# Designing a minibinder against an ADF-H domain-containing protein

The target is a metazoan ADF-H domain-containing protein.

Target sequence: MSNVNVCEIEDDVKEALKKFRFRKAETSAALILKVDKQAQKICIDELVEDTSLDDLQEVLPGHQPRYVVYTCRLAHPDGRVSFPMCFIYVTPRDCQTDLQIMYAGTKIAVQREANLPLAYEVRELDELTDEWLYSKLLK

Starting binder sequence: SIEELRRMSPEEQEEKFVEALVDAEGMEPDEAEDAVAKLMQSGEGREILIAFYQAYLEYLEELQQ

Backbone model:
Amino acid sequence: MSNVNVCEIEDDVKEALKKFRFRKAETSAALILKVDKQAQKICIDELVEDTSLDDLQEVLPGHQPRYVVYTCRLAHPDGRVSFPMCFIYVTPRDCQTDLQIMYAGTKIAVQREANLPLAYEVRELDELTDEWLYSKLLK
Amino acid sequence: SIEELRRMSPEEQEEKFVEALVDAEGMEPDEAEDAVAKLMQSGEGREILIAFYQAYLEYLEELQQ
Repeated sequence: MSNVNVCEIEDDVKEALKKFRFRKAETSAALILKVDKQAQKICIDELVEDTSLDDLQEVLPGHQPRYVVYTCRLAHPDGRVSFPMCFIYVTPRDCQTDLQIMYAGTKIAVQREANLPLAYEVRELDELTDEWLYSKLLK
Repeated sequence: SIEELRRMSPEEQEEKFVEALVDAEGMEPDEAEDAVAKLMQSGEGREILIAFYQAYLEYLEELQQ
């Protein structure tokens, strides 16, 4: 079981994902997860409340990947309001090769633990914007 | 299968790792080849690649459902 994943997902991360998934749908938020290369574990990088993706890209590292679980208020053209929650795999170019592969090898397990049907990927931090996400969510 | 992968020659293993990185991560073939070559130089790097490949195979099986 642990031999299937490159990195282990500890109980505190699992609880954070569960708590995030069942949060009240009122404001935007991002739960940021990272690989601890030395420990070969997934750990919590940061929980950011009330953030846009544009603001989030300013705090994300430019040379390391991250897993981001994000939720926001989405106003649809027909007047409906929803609060989608999605998994975003952020893999900027110029990451260390071993680190990039460690993230890739653990991604499926992290995504499964997050249990979110919406999943997206960005390869450039400047692509991580509200406009980009809205275009994905609204087709 | 992971068991079959472990019995392959290093050269055959590298081909499988490269294919998986291109398919799963969208790496350019040249980038994947260089990354795999670097990691295969150590036992630690090889085990990272094997763990990645095993996760990749599990993913493919789940897509079959």

All structures and outcomes here are computed predictions, not laboratory measurements.

Round 1. The binder with G43→P is expected to bind about as avidly as the starting design, which remains the current lead. Neither residue makes a lasting contact with the target from this position in helix 4. Binder A55 newly meets target G105, to no evident benefit.

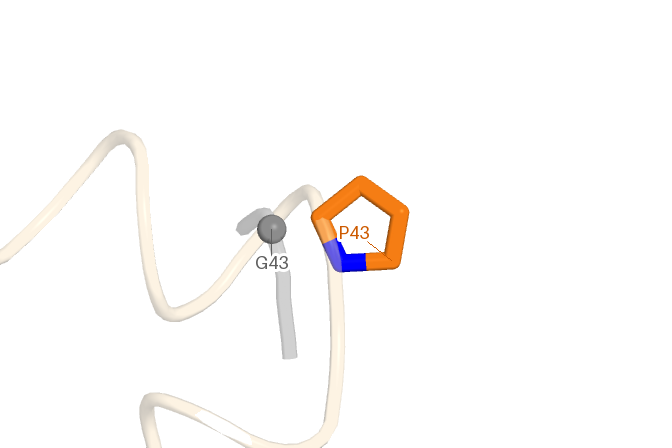
G43→P, with the old residue in gray and the new in orange; target residues, blue in close-ups, are too distant to be drawn here. These views use one predicted model apiece and draw its polar contacts as dashes; the text counts only contacts that most of the models share.

Round 2. From what the model says, I48→L likely enhances binding, and it joins the current lead. Isoleucine, in helix 4, lies against target I101 and M102; leucine keeps both and also reaches D98. Moving the side-chain branch outward may improve the fit. Elsewhere, binder E31 pairs with target R93 and binder A55 meets target G105, while binder A51 leaves target V6.

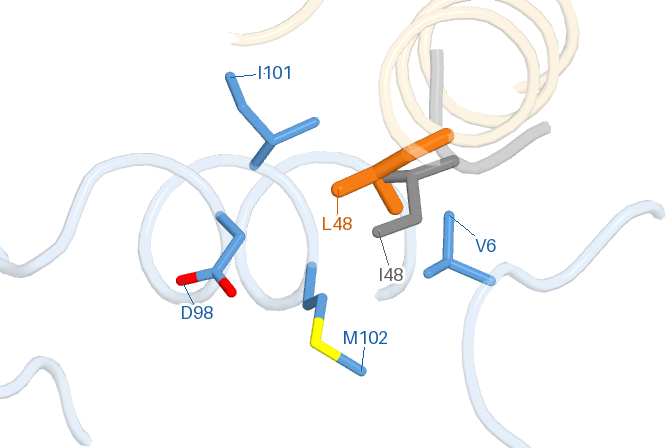
I48→L with target V6, D98, I101 and M102.

Round 3. With L21→A + E25→K, the predicted hold on the target loosens, and the pair is dropped. In helix 2, alanine gives up leucine's contact with target I101. Lysine loses glutamate's hydrogen bond to target Y89 and salt bridge to K107, though it bonds to the backbone of target A104. Lost nonpolar contact or a positive charge near K107 could be responsible; the round does not separate them.

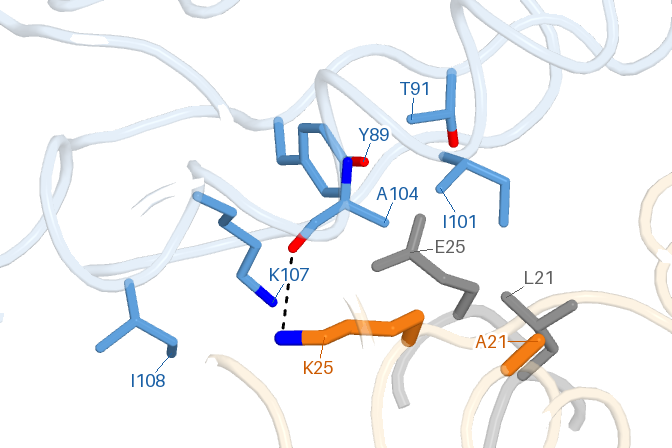
L21→A + E25→K with target Y89, T91, I101, A104, K107 and I108.

Round 4. Carrying E31→Q + L39→H, the design is predicted to bind much like the current lead, which stands. In helix 3, glutamine trades salt bridges with target R93 and R123 for contact with T97. Histidine retains leucine's contact with target D98 but not T97 or I101. New hydrogen bonds from binder A24 and E25, to target R123 and T91 respectively, may offset the losses.

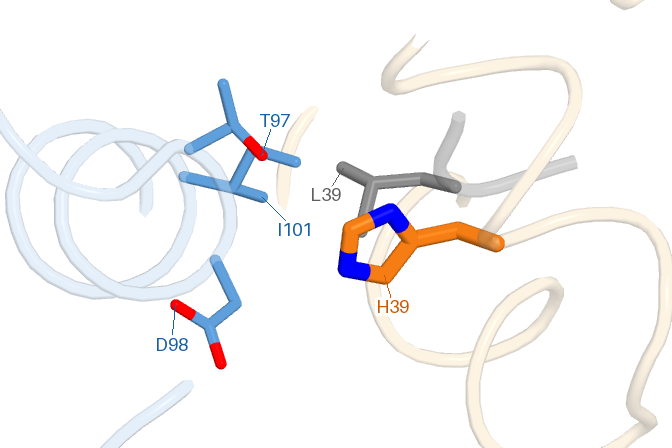
L39→H with target T97, D98 and I101.

Round 5. According to the prediction, L39→Y makes the binder far worse at holding the target, so leucine stays. Leucine rests against target T97, D98 and I101. The variant cannot be placed reliably on the target, which leaves no new contacts to explain the loss.

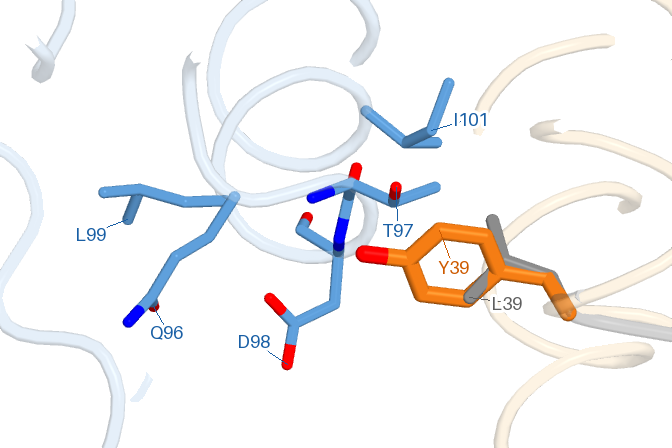
L39→Y laid onto the earlier design's pose, with target Q96, T97, D98, L99 and I101.

Round 6. The binder with A24→L is expected to bind more avidly than the current lead, and replaces it. Alanine, in helix 2, only grazes target K107. Leucine lies against K107 and I108 and adds a backbone hydrogen bond to K107. The longer side chain plausibly covers nonpolar surface beyond a methyl group's reach, including the hydrocarbon stem of the lysine.

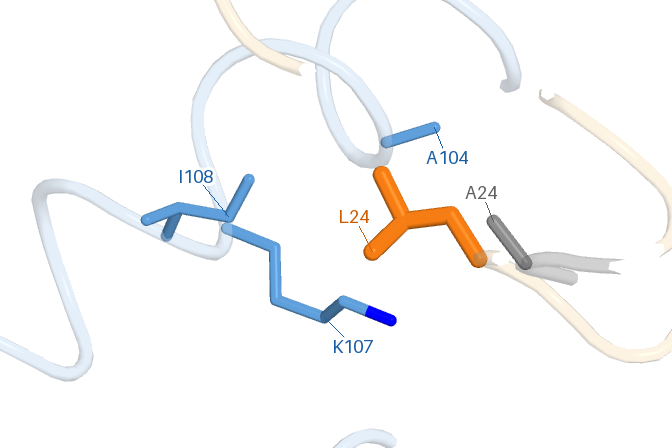
A24→L with target A104, K107 and I108.

Round 7. The model suggests that E62→D has little effect on binding, and glutamate stays. Both acids form a salt bridge from helix 4 to target R112, whose long, flexible side chain can presumably accommodate a shorter partner.

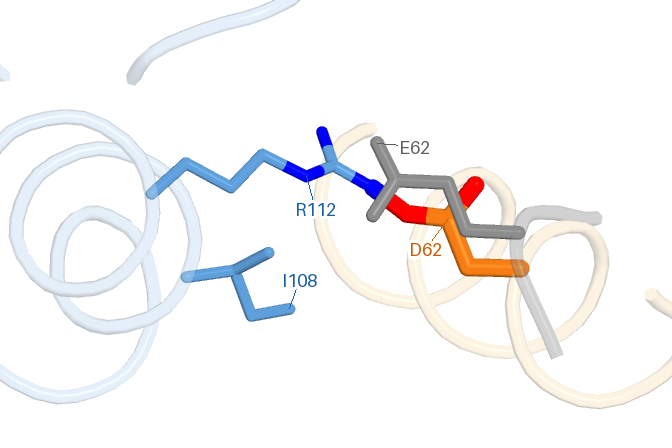
E62→D with target I108 and R112.

Round 8. With Q54→N, the computed hold is essentially unchanged, and the current lead stands. Glutamine in helix 4 touches target V4, whereas the shorter asparagine finds no regular partner. That contact appears to contribute little.

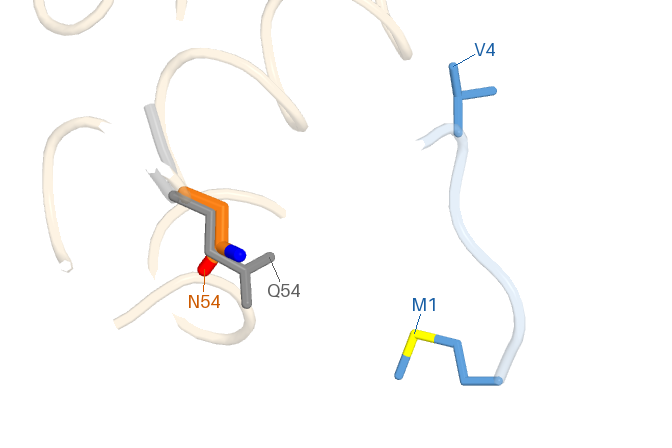
Q54→N with target M1 and V4.

Round 9. Carrying L48→I, the design is predicted to be a weaker binder than the current lead, so leucine stays. Isoleucine still meets target I101 and M102 but misses D98. Binder L24 also loses its packing against target K107, and binder Q54 leaves target V4. This reversal agrees with round 2: since the two side chains are isomers, shape is the likely distinction.

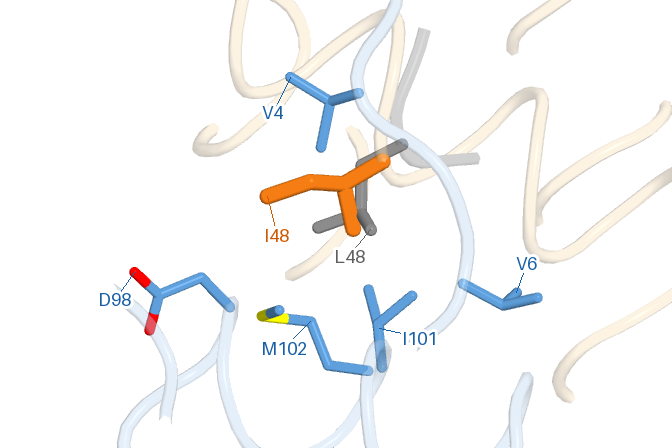
L48→I with target V4, V6, D98, I101 and M102.

Round 10. According to the prediction, A55→N makes the binder worse at holding the target, and it is discarded. Alanine in helix 4 sits against target G105. Asparagine keeps that contact and adds a hydrogen bond to target N5, so the contacts alone do not explain the loss. A larger, polar group may be costly where a glycine lets helices approach closely.

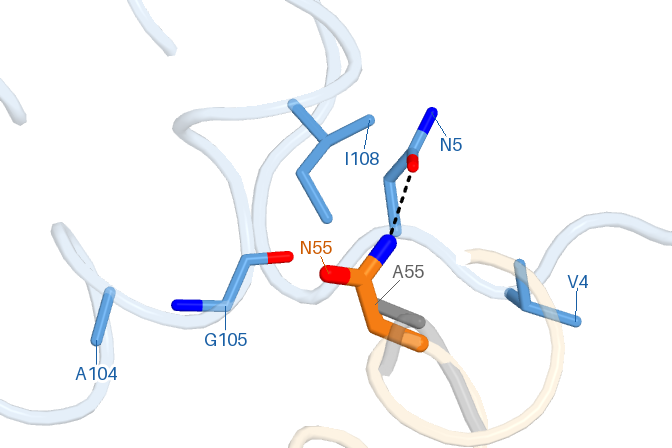
A55→N with target V4, N5, A104, G105 and I108.

Round 11. The binder with L39→F is expected to bind far less avidly than the current lead, which is retained. Phenylalanine keeps leucine's contacts with target D98 and I101 but loses T97. Binder L48 also parts from target D98 and I101, and binder L24 no longer rests on target K107, suggesting that the ring disturbs the wider fit in this design.

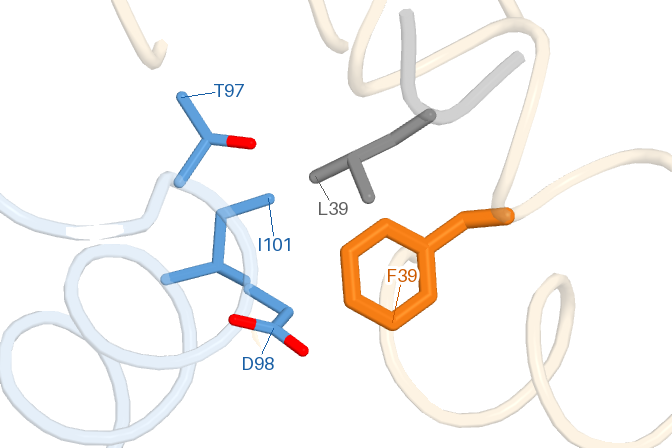
L39→F with target T97, D98 and I101.

Round 12. From what the model says, L21→V + E25→A likely enhances binding, and both mutations are carried forward. Valine preserves the contact with target I101. Alanine surrenders glutamate's bonds to target Y89 and K107 and only brushes Q100 and A104. The binder seems to resettle: its L24 shifts from target K107 to A104, its M27 and E31 meet target T97, and its L39 leaves target T97 and D98. Neither mutation can be credited alone, but the polar bonds of E25 are evidently dispensable here.

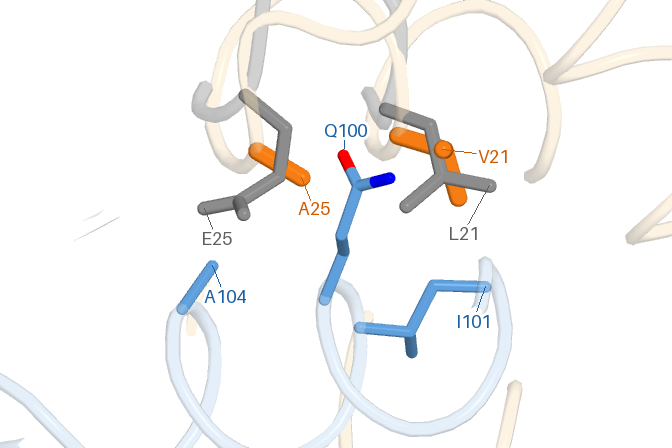
L21→V + E25→A, with the old binder laid onto the new pose, beside target Q100, I101 and A104.

Round 13. With L48→F + E58→L, the predicted hold loosens greatly, and both helix 4 mutations are dropped. Leucine 48 by now contacts just target M102, and phenylalanine adds V6 and I101. At binder position 58, a salt bridge to target R112 gives way to simple packing. Crowding by the ring, loss of the charge pair or both may outweigh the added contacts.

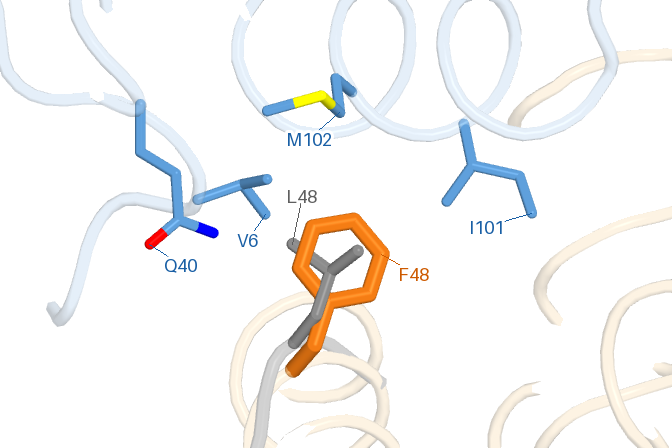
L48→F with target V6, Q40, I101 and M102.

Round 14. Carrying L39→Y, the design is predicted to be a stronger binder and becomes the current lead. Leucine at this stage scarcely reaches target I101. Tyrosine lies against it and hydrogen-bonds to target D98, although binder L48 loses target M102. The same mutation fares very badly in round 5, before the changes at binder positions 21, 24 and 25. The resettled interface probably gives the ring room and brings its hydroxyl within reach of the aspartate.

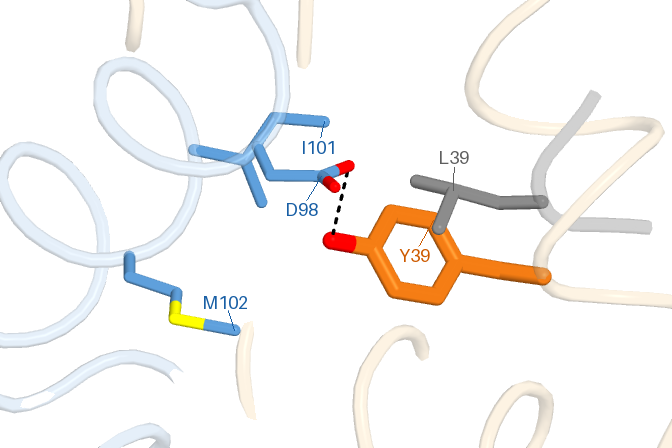
L39→Y with target D98, I101 and M102.

Round 15. According to the prediction, M27→V + E62→L makes the binder better at holding the target, and both are kept. Valine, in a loop, retains methionine's contacts with target T97 and Q100 but not I101. Leucine exchanges the salt bridge to target R112 for nonpolar contact with I108. Binder Y39 also leaves target I101, and binder Q54 leaves target N3. Covering I108 is a plausible gain, but neither mutation is tested alone.

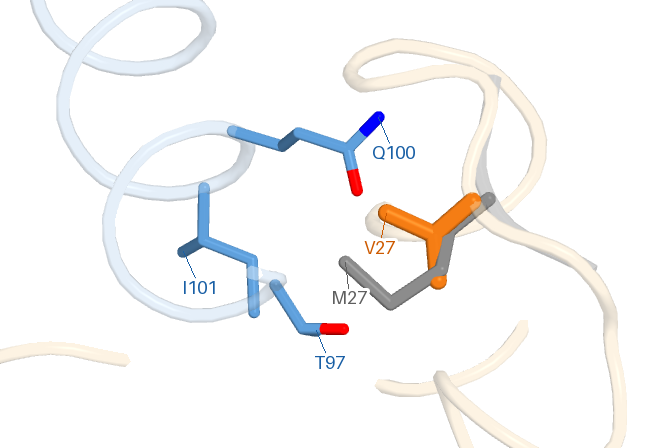
M27→V with target T97, Q100 and I101.

Round 16. The binder with A51→S is expected to bind about as avidly as the current lead, so alanine stays. Both residues touch target V6 from helix 4, and serine adds a hydrogen bond to the backbone of target V4. That bond may merely repay the cost of taking the hydroxyl out of water.

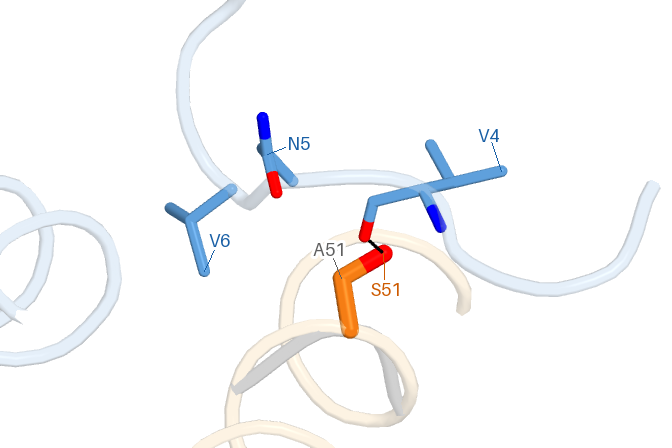
A51→S with target V4, N5 and V6.

Round 17. From what the model says, L62→P likely diminishes binding, and it is not kept. Leucine's contact with target I108 disappears and nothing replaces it. Proline also lacks the backbone amide hydrogen used in helical bonding, so it may fray the end of helix 4.

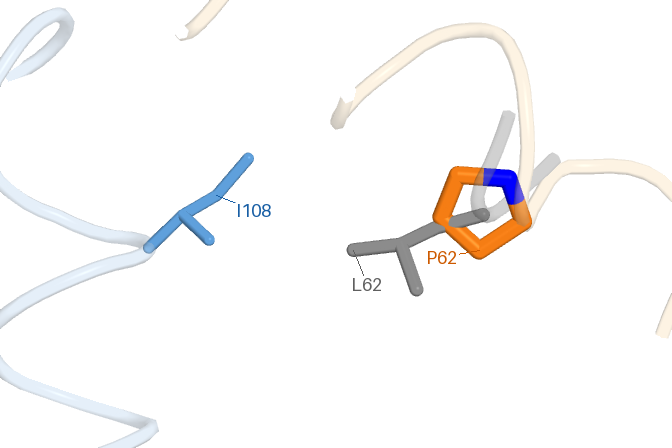
L62→P with target I108.

Round 18. With Q54→F, the modelled hold stays about the same, and glutamine remains. It only skims target S2 and V4, and phenylalanine makes no persistent contact. As in round 8, the position appears peripheral.

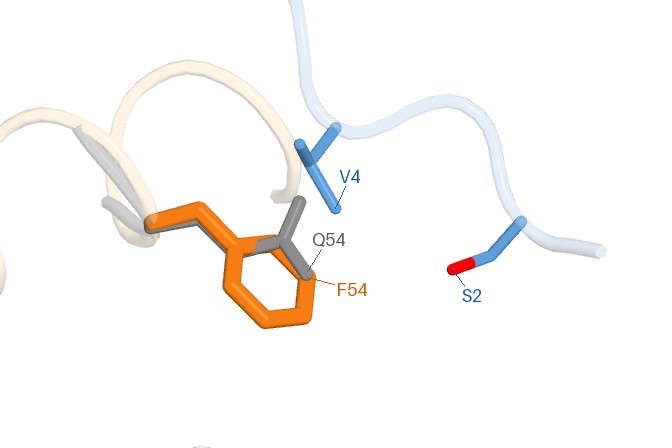
Q54→F with target S2 and V4.

Round 19. Carrying L24→M, the design is predicted to bind much like the current lead, which stands. Leucine rests on target A104, while methionine lightly touches A104 and G105. Taken with round 6, this suggests that either sizeable aliphatic side chain can serve.

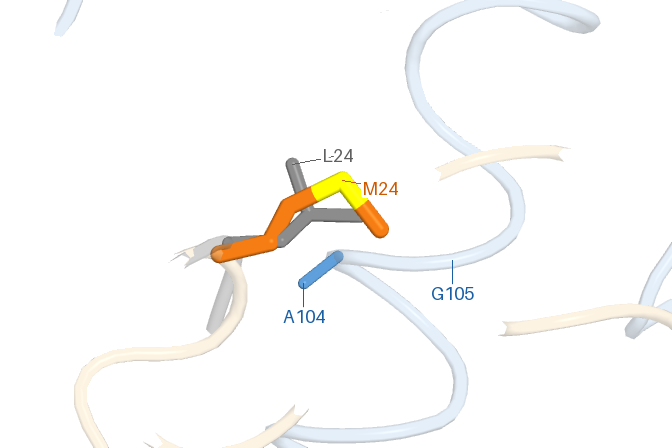
L24→M with target A104 and G105.

The best design overall is that of round 15, carrying L21→V + A24→L + E25→A + M27→V + L39→Y + I48→L + E62→L. It is predicted to bind far better than the starting design, and its interface is modelled with confidence.

Final binder sequence: SIEELRRMSPEEQEEKFVEAVVDLAGVEPDEAEDAVAKYMQSGEGRELLIAFYQAYLEYLELLQQ

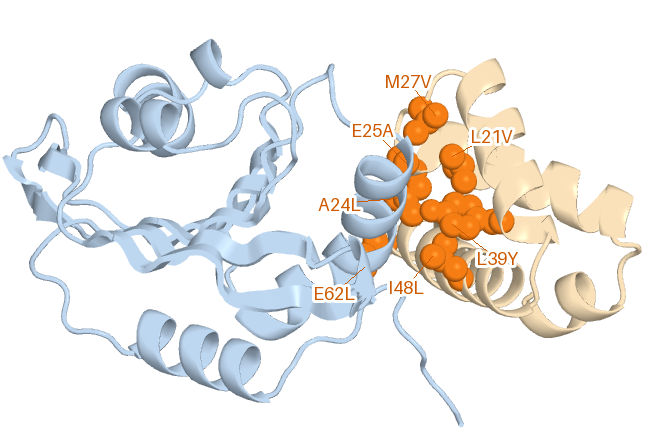
The final complex, with the target in pale blue, the binder in pale orange and the side chains that differ from the start as orange spheres.

The predictions favor a mostly nonpolar binder face laid along the target's helical surface from T97 to R112 and over its V6. At the center, binder F52, never varied, touches target V6, I101, A104 and G105. Aliphatic binder residues surround it: V21 against target I101, L24 against A104, V27 against T97 and Q100, L48 and A51 against V6, and L62 against I108. Leucine is preferred to isoleucine at binder position 48 and to alanine at 24, while alanine suits position 55, opposite target G105. The polar links are a hydrogen bond from binder Y39 to target D98 and a salt bridge from binder E58 to target R112. Binder positions 43 and 54 are indifferent to the mutations tried.

The predictions disfavor asparagine at binder position 55, proline at 62, and the pairs L21→A + E25→K and L48→F + E58→L. An added hydrogen bond does not by itself promise a gain, as positions 51 and 55 show. Large rings at position 39 call for care: tyrosine and phenylalanine are both strongly disfavored in the earlier designs, and tyrosine is favored only once helix 2 carries V21, L24 and A25.